Side-chain changes in a minibinder against a bacterial phosphoesterase

The target is a bacterial phosphoesterase: MTIKAGILSDTHLSRVDDVFRQQVELCFAGCEVIIHAGDLTDISVLDAFNGKKVYAVHGNMCGSSASLALPGEESFELERLTIGLTHGSQLGRDIEGALLALFPAADCIVYGHTHRPVCHSYGGTLVINPGSFRGTGRFGAPGTYAILEIDDRLRGSIHEVPRL

The starting minibinder is: MDLSRAGNDRAFGAARRELERLKRAKTPEAFREARRGFNREAMRFKAAITMANERGLISDEILRGYQMAFIRLGQEFKAEFNRKMDAAQ

Here is the predicted structure of the unmutated complex.
């Protein structure tokens, strides 16, 4: 069985708007699972993923509603695998060492905060930062997201958010 | 959570006990129960040692030592879990 998870972070929205809904549709249509690594800003952002299984954490810069509703980090299972999820705002200088210590038995670790896409194996664990879903303006860098595919292998990939 | 060095050692021991539970477990359900326990204790432990270090209760050297020991324990846990799941298949 193949599971396809959409991974995003750092959306920085106070509400869901039409552009965000269209981007989510384009980016995650084939995904049955959504993983949000924090800095939403508002909990209502998760309403864009209605009908999907959502795993989300808050960041230190999330609004009160998200901080009250979501954990700071979470460990969960997809099939036989363990996924560690944290925003990563307090990991210090050695980010990946701290991630491995936080989720030492995870097969995949998802984090956010830095706005820098990462997708590689470190210490035998797949480490993913989807980057910031929100780009830096019309003439700046596009937003990014990740796709995680789980079948007989564990594969991650980084993608650019469509400009609409 | 007990932020003293002795409290941090006890929390590390809690995670190690989940590895021992995994080793004694006989069914895939029990393997997964041990894994959930290990993951919970690991997150609690990391939070505790990070807080203790921020408050000056443990040095950067001690923090790094705990982190490295936990990474090694996690690798051991994951290998054992996979071995048991493969054998049960």
């Amino acid at each position: 069985m193949t599971i396809k998870a959409g991974i995003l972070s750092d959306t920085h929205l106070s509400r869901v708007d039409d552009v965000f809904r269209q981007q989510v549709e384009l980016c995650f249509a084939g995904c049955e699972v959504i993983i949000h690594a924090g800095d939403l800003t508002d909990i209502s952002v998760l309403d864009a993923f209605n009908g999907k299984k959502v795993y989300a954490v808050h960041g230190n810069m999330c609004g009160s509603s998200a901080s009250l509703a979501l954990p700071g980090e979470e460990s969960f299972e997809l099939e036989r695998l363990t996924i560690g999820l944290t925003h990563g705002s307090q990991l210090g200088r050695d980010i990946e060492g701290a991630l491995l210590a936080l989720f030492p038995a995870a097969d995949c670790i998802v984090y956010g905060h830095t706005h820098r896409p990462v997708c590689h194996s470190y210490g035998g664990t797949l480490v993913i930062n989807p980057g910031s879903f929100r780009g830096t303006g019309r003439f700046g860098a596009p937003g990014t997201y990740a796709i995680l595919e789980i079948d007989d292998r564990l594969r991650g990939s980084i993608h650019e958010v469509p400009r609409l | 959570m007990d932020l003293s060095r002795a409290g941090n050692d006890r929390a590390f021991g809690a995670a190690r006990r989940e590895l021992e539970r995994l080793k004694r477990a006989k069914t895939p359900e029990a393997f997964r129960e041990a894994r959930r326990g290990f993951n919970r204790e690991a997150m609690r432990f990391k939070a505790a040692i990070t807080m203790a270090n921020e408050r000056g209760l443990i040095s950067d050297e001690i923090l790094r030592g705990y982190q490295m020991a936990f990474i090694r324990l996690g690798q051991e846990f994951k290998a054992e879990f996979n071995r048991k799941m493969d054998a049960a298949q």

All structures and outcomes described here are computed predictions, and none has been measured.

The mutation M85K makes for a far worse predicted binder. Met85, on the binder's third helix, only grazes target Arg80, yet with lysine there the complex cannot be modelled reliably. A likely cause is repulsion between the new positive charge and the arginine.

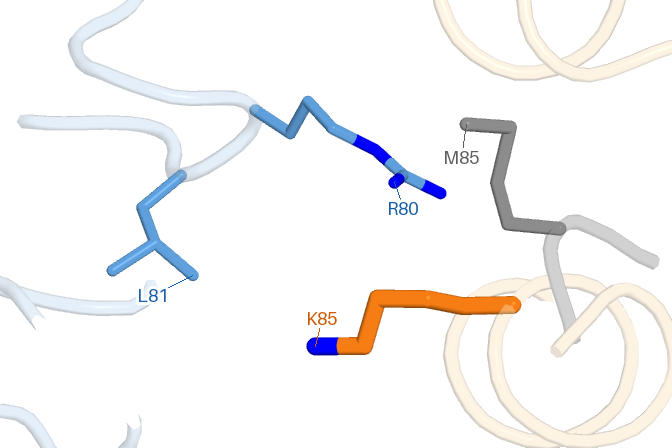
M85K beside target Arg80 and Leu81, with the old side chain in gray, the new one in orange and target residues in blue. These views use one predicted model apiece and draw its polar contacts as dashes; some don't hold up in repeat predictions, and the text doesn't count them.

Mutant A42S is classed as lowering predicted affinity. Both side chains rest on target Pro104 from the second helix, but neighbouring contacts shift, and binder Met43 and Lys46 lose target Leu102 and Ala98, respectively. A hydroxyl may be poorly suited to the nonpolar proline ring.

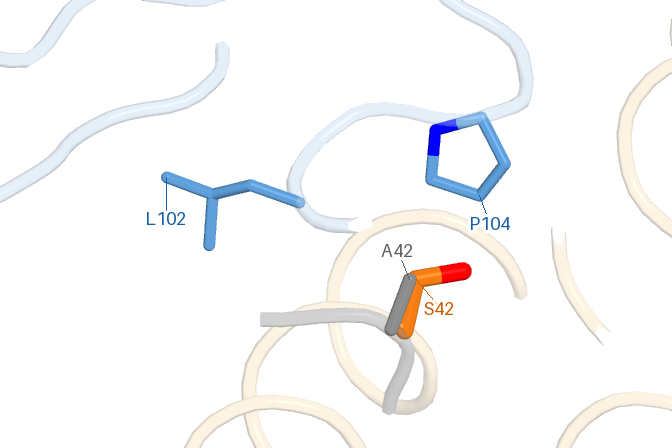
A42S with target Leu102 and Pro104.

For R64K, the predicted change in binding is an increase. Arg64, on the third helix, has no lasting partner, whereas lysine just reaches target Asp94, and binder Met85 settles against target Arg80. Both side chains are positive, so lysine may simply place its charge better, though such light contact explains little. This mutant replaces the starting design as the current lead.

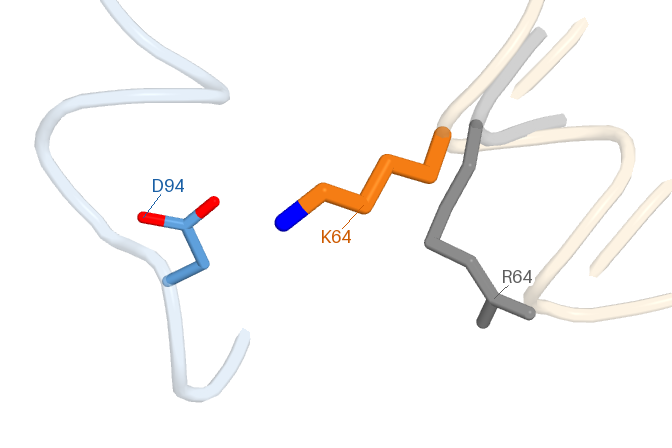
R64K with target Asp94.

Against the target, R35D is expected to give a much poorer binder than the current lead. From the second helix, Arg35 lies along target Glu77, forms a salt bridge with it, and hydrogen-bonds to target Thr82 and the backbone of Arg80. Aspartate is too short for this network and carries the same charge as the glutamate, which probably explains why no dependable binding mode emerges.

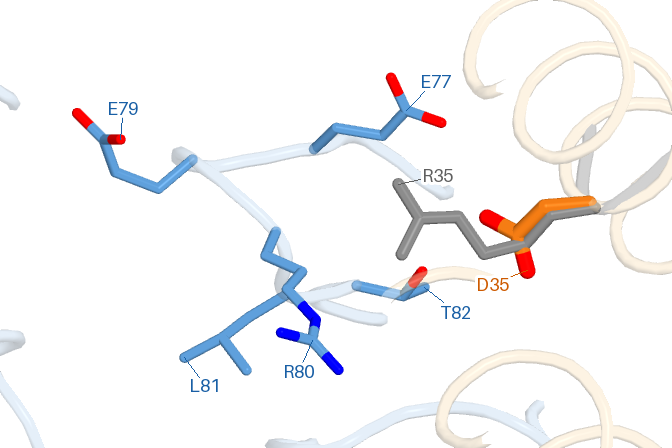
R35D laid onto the earlier design's pose, with target Glu77, Arg80 and Thr82.

Mutant Q67Y is predicted to lower affinity. Tyrosine keeps the contact that glutamine makes from the third helix to target Ala101, but binder Lys46 loses its own contact with that alanine. The ring finds no new partner and may crowd the site.

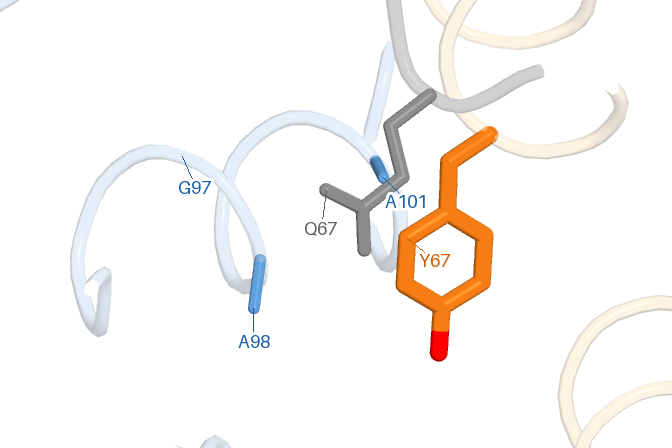
Q67Y with target Gly97, Ala98 and Ala101.

With N82T, computed binding falls sharply. Asn82, on the third helix, hydrogen-bonds through its backbone to target Arg80, and the mutant has no well-defined placement on the target. A backbone bond does not itself explain a side-chain preference, but the branched threonine may distort the helix that presents it.

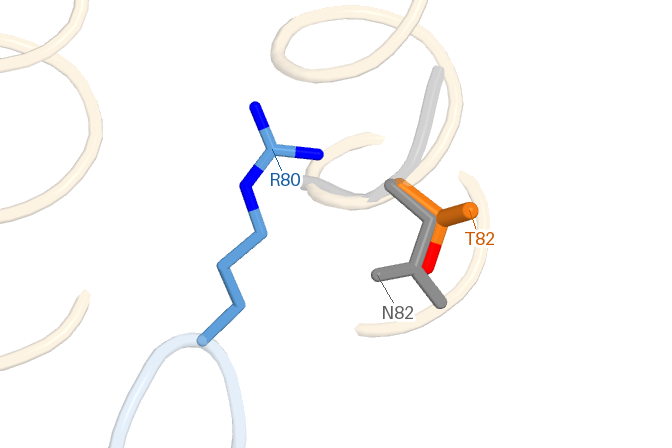
N82T with target Arg80.

D86R makes for a far weaker binder in the prediction. Asp86, near the end of the third helix, forms a salt bridge with target Arg80. Reversing the charge presumably turns attraction into repulsion, and the two proteins no longer adopt a convincing arrangement.

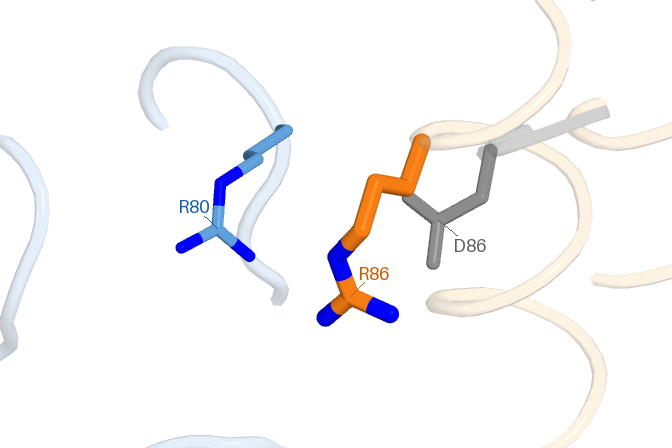
D86R with target Arg80.

Mutant N39H is modelled as strongly affinity-lowering. Asn39, on the second helix, sits against target Ser75 and hydrogen-bonds to it, while histidine leaves the binder's position uncertain. The ring can also form hydrogen bonds, but perhaps not with the geometry of the smaller amide.

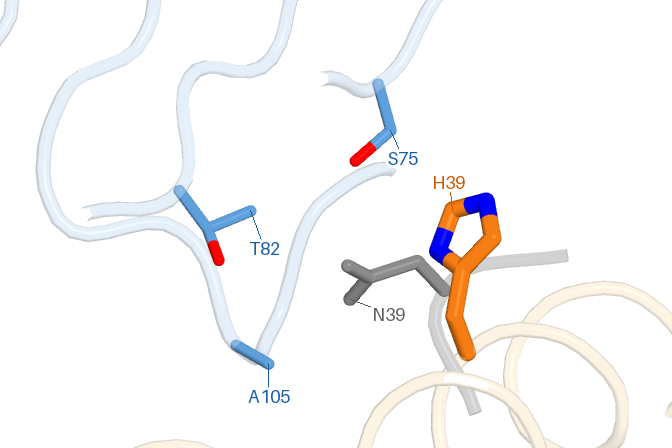
N39H with target Ser75, Thr82 and Ala105.

For A42F, the expected change in binding is a large decrease. Binder Ala42 fits against target Pro104, and phenylalanine yields no reliable complex. A broad, rigid ring probably cannot fit where the helix passes so close to the target loop.

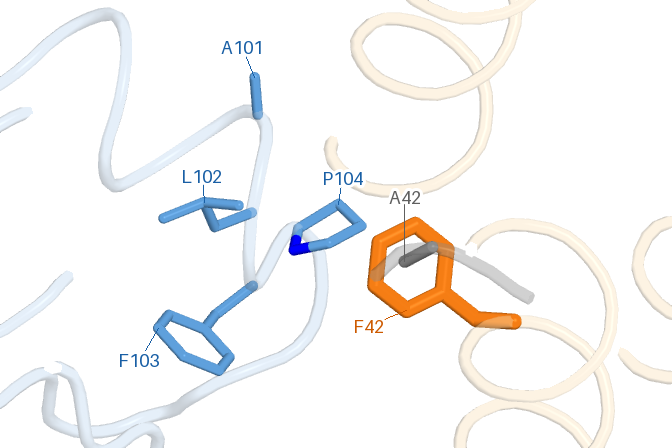
A42F with target Ala101, Leu102, Phe103 and Pro104.

K46F makes for a far better predicted binder. Lys46, on the second helix, lies on target Ala98, Ala101 and Leu102, a nonpolar patch that offers its charge no partner. Phenylalanine keeps these contacts and reaches target Leu91, while binder Arg36 closes on target Glu77. An uncharged ring is probably easier to bury here than an ammonium group. The current lead now carries R64K and K46F.

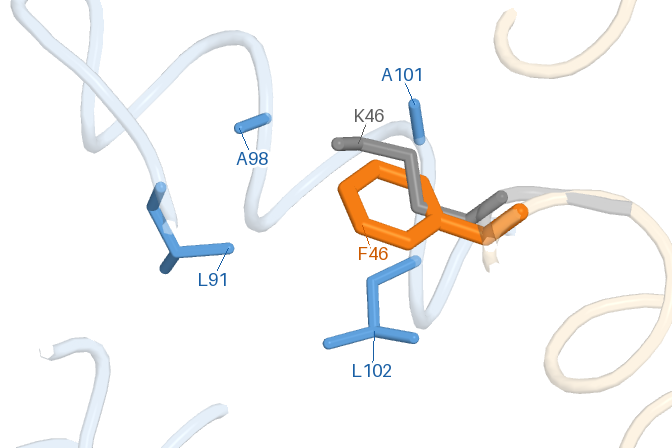
K46F with target Leu91, Ala98, Ala101 and Leu102.

Mutant A42M is predicted to roughly preserve affinity. Methionine still touches target Pro104, but binder Phe38 and Phe70 lose that proline, with Phe70 moving onto target Ala101. A flexible, nonpolar chain apparently fits where serine and phenylalanine fare badly, although it mostly redistributes contacts. The current lead keeps Ala42.

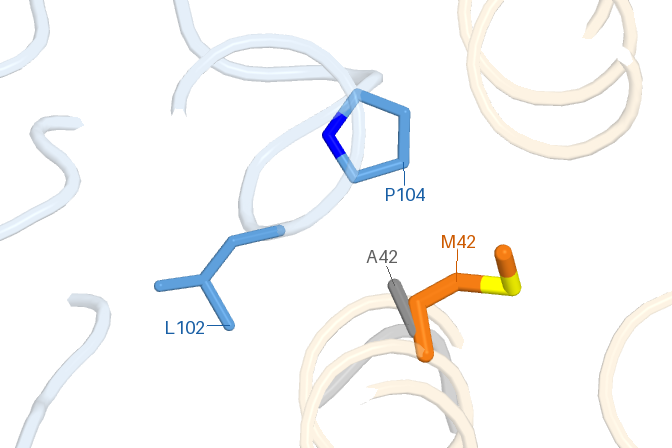
A42M with target Leu102 and Pro104.

With N39F, predicted binding decreases. The ring spreads over target Ser75, Thr82, Phe103, Ala105 and Ala106, but gives up asparagine's hydrogen bond to Ser75. Together with the histidine mutant, this suggests that a compact, well-aligned polar group is worth more here than wider coverage.

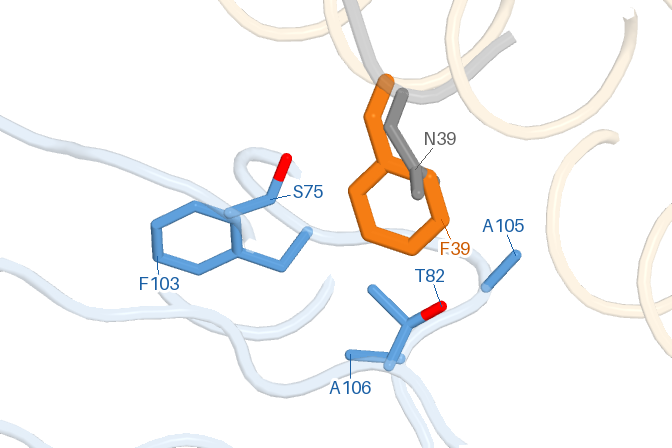
N39F with target Ser75, Thr82, Phe103, Ala105 and Ala106.

M51A gives an essentially unchanged binder in the prediction. Neither methionine nor alanine at this second-helix position has a persistent contact with the target, so the interface appears to have little to lose. The mutation is not carried forward.

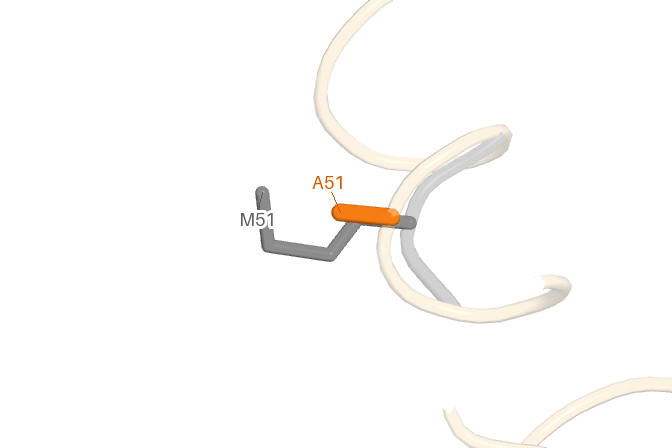
M51A, with no target residue near enough to draw.

Mutant F70I is computed to enhance affinity. Phe70, on the third helix, touches target Pro104, whereas isoleucine spans both Ala101 and Pro104. Elsewhere, binder Asn82 gains a hydrogen bond to target Arg80, while binder Arg36 and Met43 ease away from target Glu77 and Glu73, respectively. The smaller, branched side chain may nest better between the target's helix and loop. F70I joins R64K and K46F in the current lead.

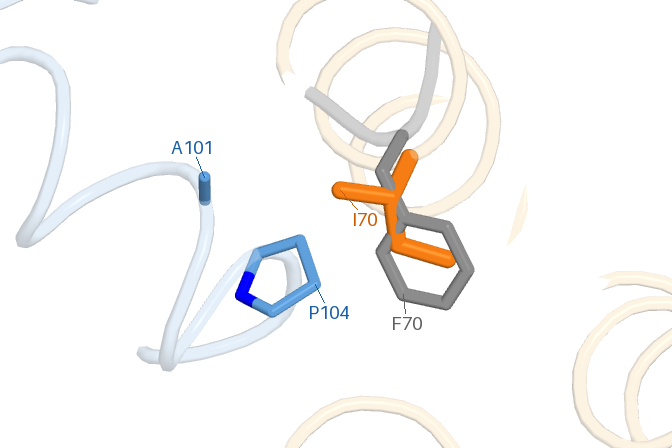
F70I with target Ala101 and Pro104.

For M43W, the modelled change in binding is a decrease. Met43 extends from the second helix across target Glu74, Ser75, Leu102 and Phe103. Tryptophan keeps only Leu102 and adds Glu73, and binder Asn39 no longer sits snugly on target Ser75. The rigid indole seems unable to follow the surface as methionine does.

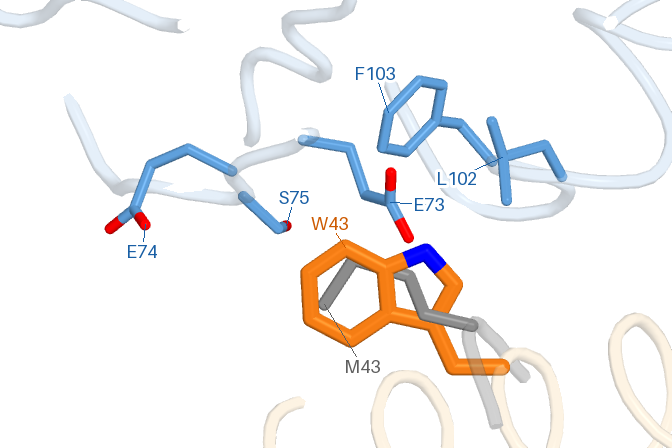
M43W with target Glu73, Glu74, Ser75, Leu102 and Phe103.

R32Y makes for a binder of about the same predicted strength. Arg32, on the second helix, only brushes target Glu77, Glu79 and Arg80. Tyrosine lies against Arg80, but that arginine loses a hydrogen bond to binder Asn82 and its salt bridge to binder Asp86. The gains and losses plausibly cancel, and Arg32 stays.

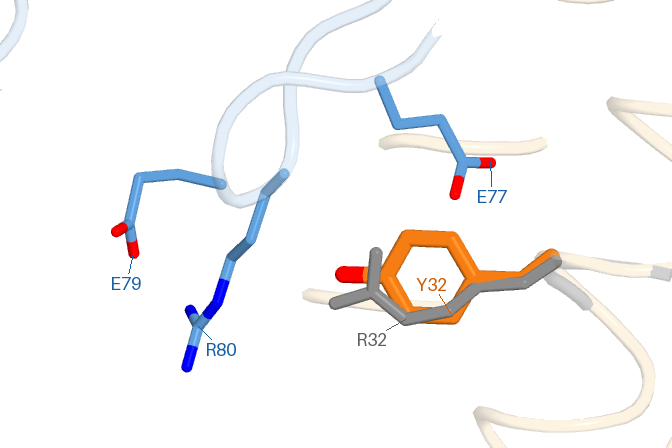
R32Y with target Glu77, Glu79 and Arg80.

Mutant F46H is expected to leave affinity about level. Histidine keeps target Ala101 and Leu102 but loses Leu91 and Ala98. The earlier gain at this position may therefore owe more to replacing lysine with a largely neutral ring than to reaching Leu91. The current lead retains Phe46.

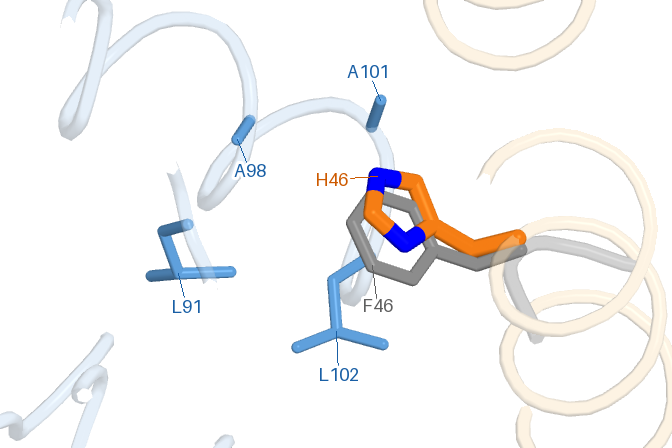
F46H with target Leu91, Ala98, Ala101 and Leu102.

The best design overall carries R64K, K46F and F70I, has a confidently modelled interface, and is predicted to bind far better than the start: MDLSRAGNDRAFGAARRELERLKRAKTPEAFREARRGFNREAMRFFAAITMANERGLISDEILKGYQMAIIRLGQEFKAEFNRKMDAAQ

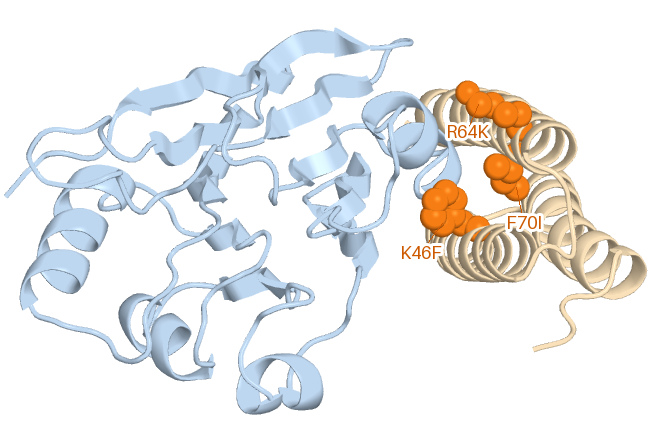
The final complex, with the target in pale blue, the binder in pale orange and the side chains changed by R64K, K46F and F70I as orange spheres.

The predictions favor a binder that covers the target's nonpolar surface from Ala98 to Pro104 with uncharged side chains of suitable shape. On the binder, this means a ring at position 46, isoleucine over phenylalanine at 70, flexible methionine at 43, and alanine or methionine at 42. Around that core, they favor binder Arg35 facing target Glu77 and Thr82, binder Asn39 bonded to target Ser75, and binder Lys64, which forms a salt bridge with target Asp94 in the final complex. Binder Asn82, Met85 and Asp86 are best kept around target Arg80. The predictions disfavor positive charge at binder positions 85 and 86, aspartate at 35, threonine at 82, serine at 42, and bulky rings at 39, 42, 43 and 67.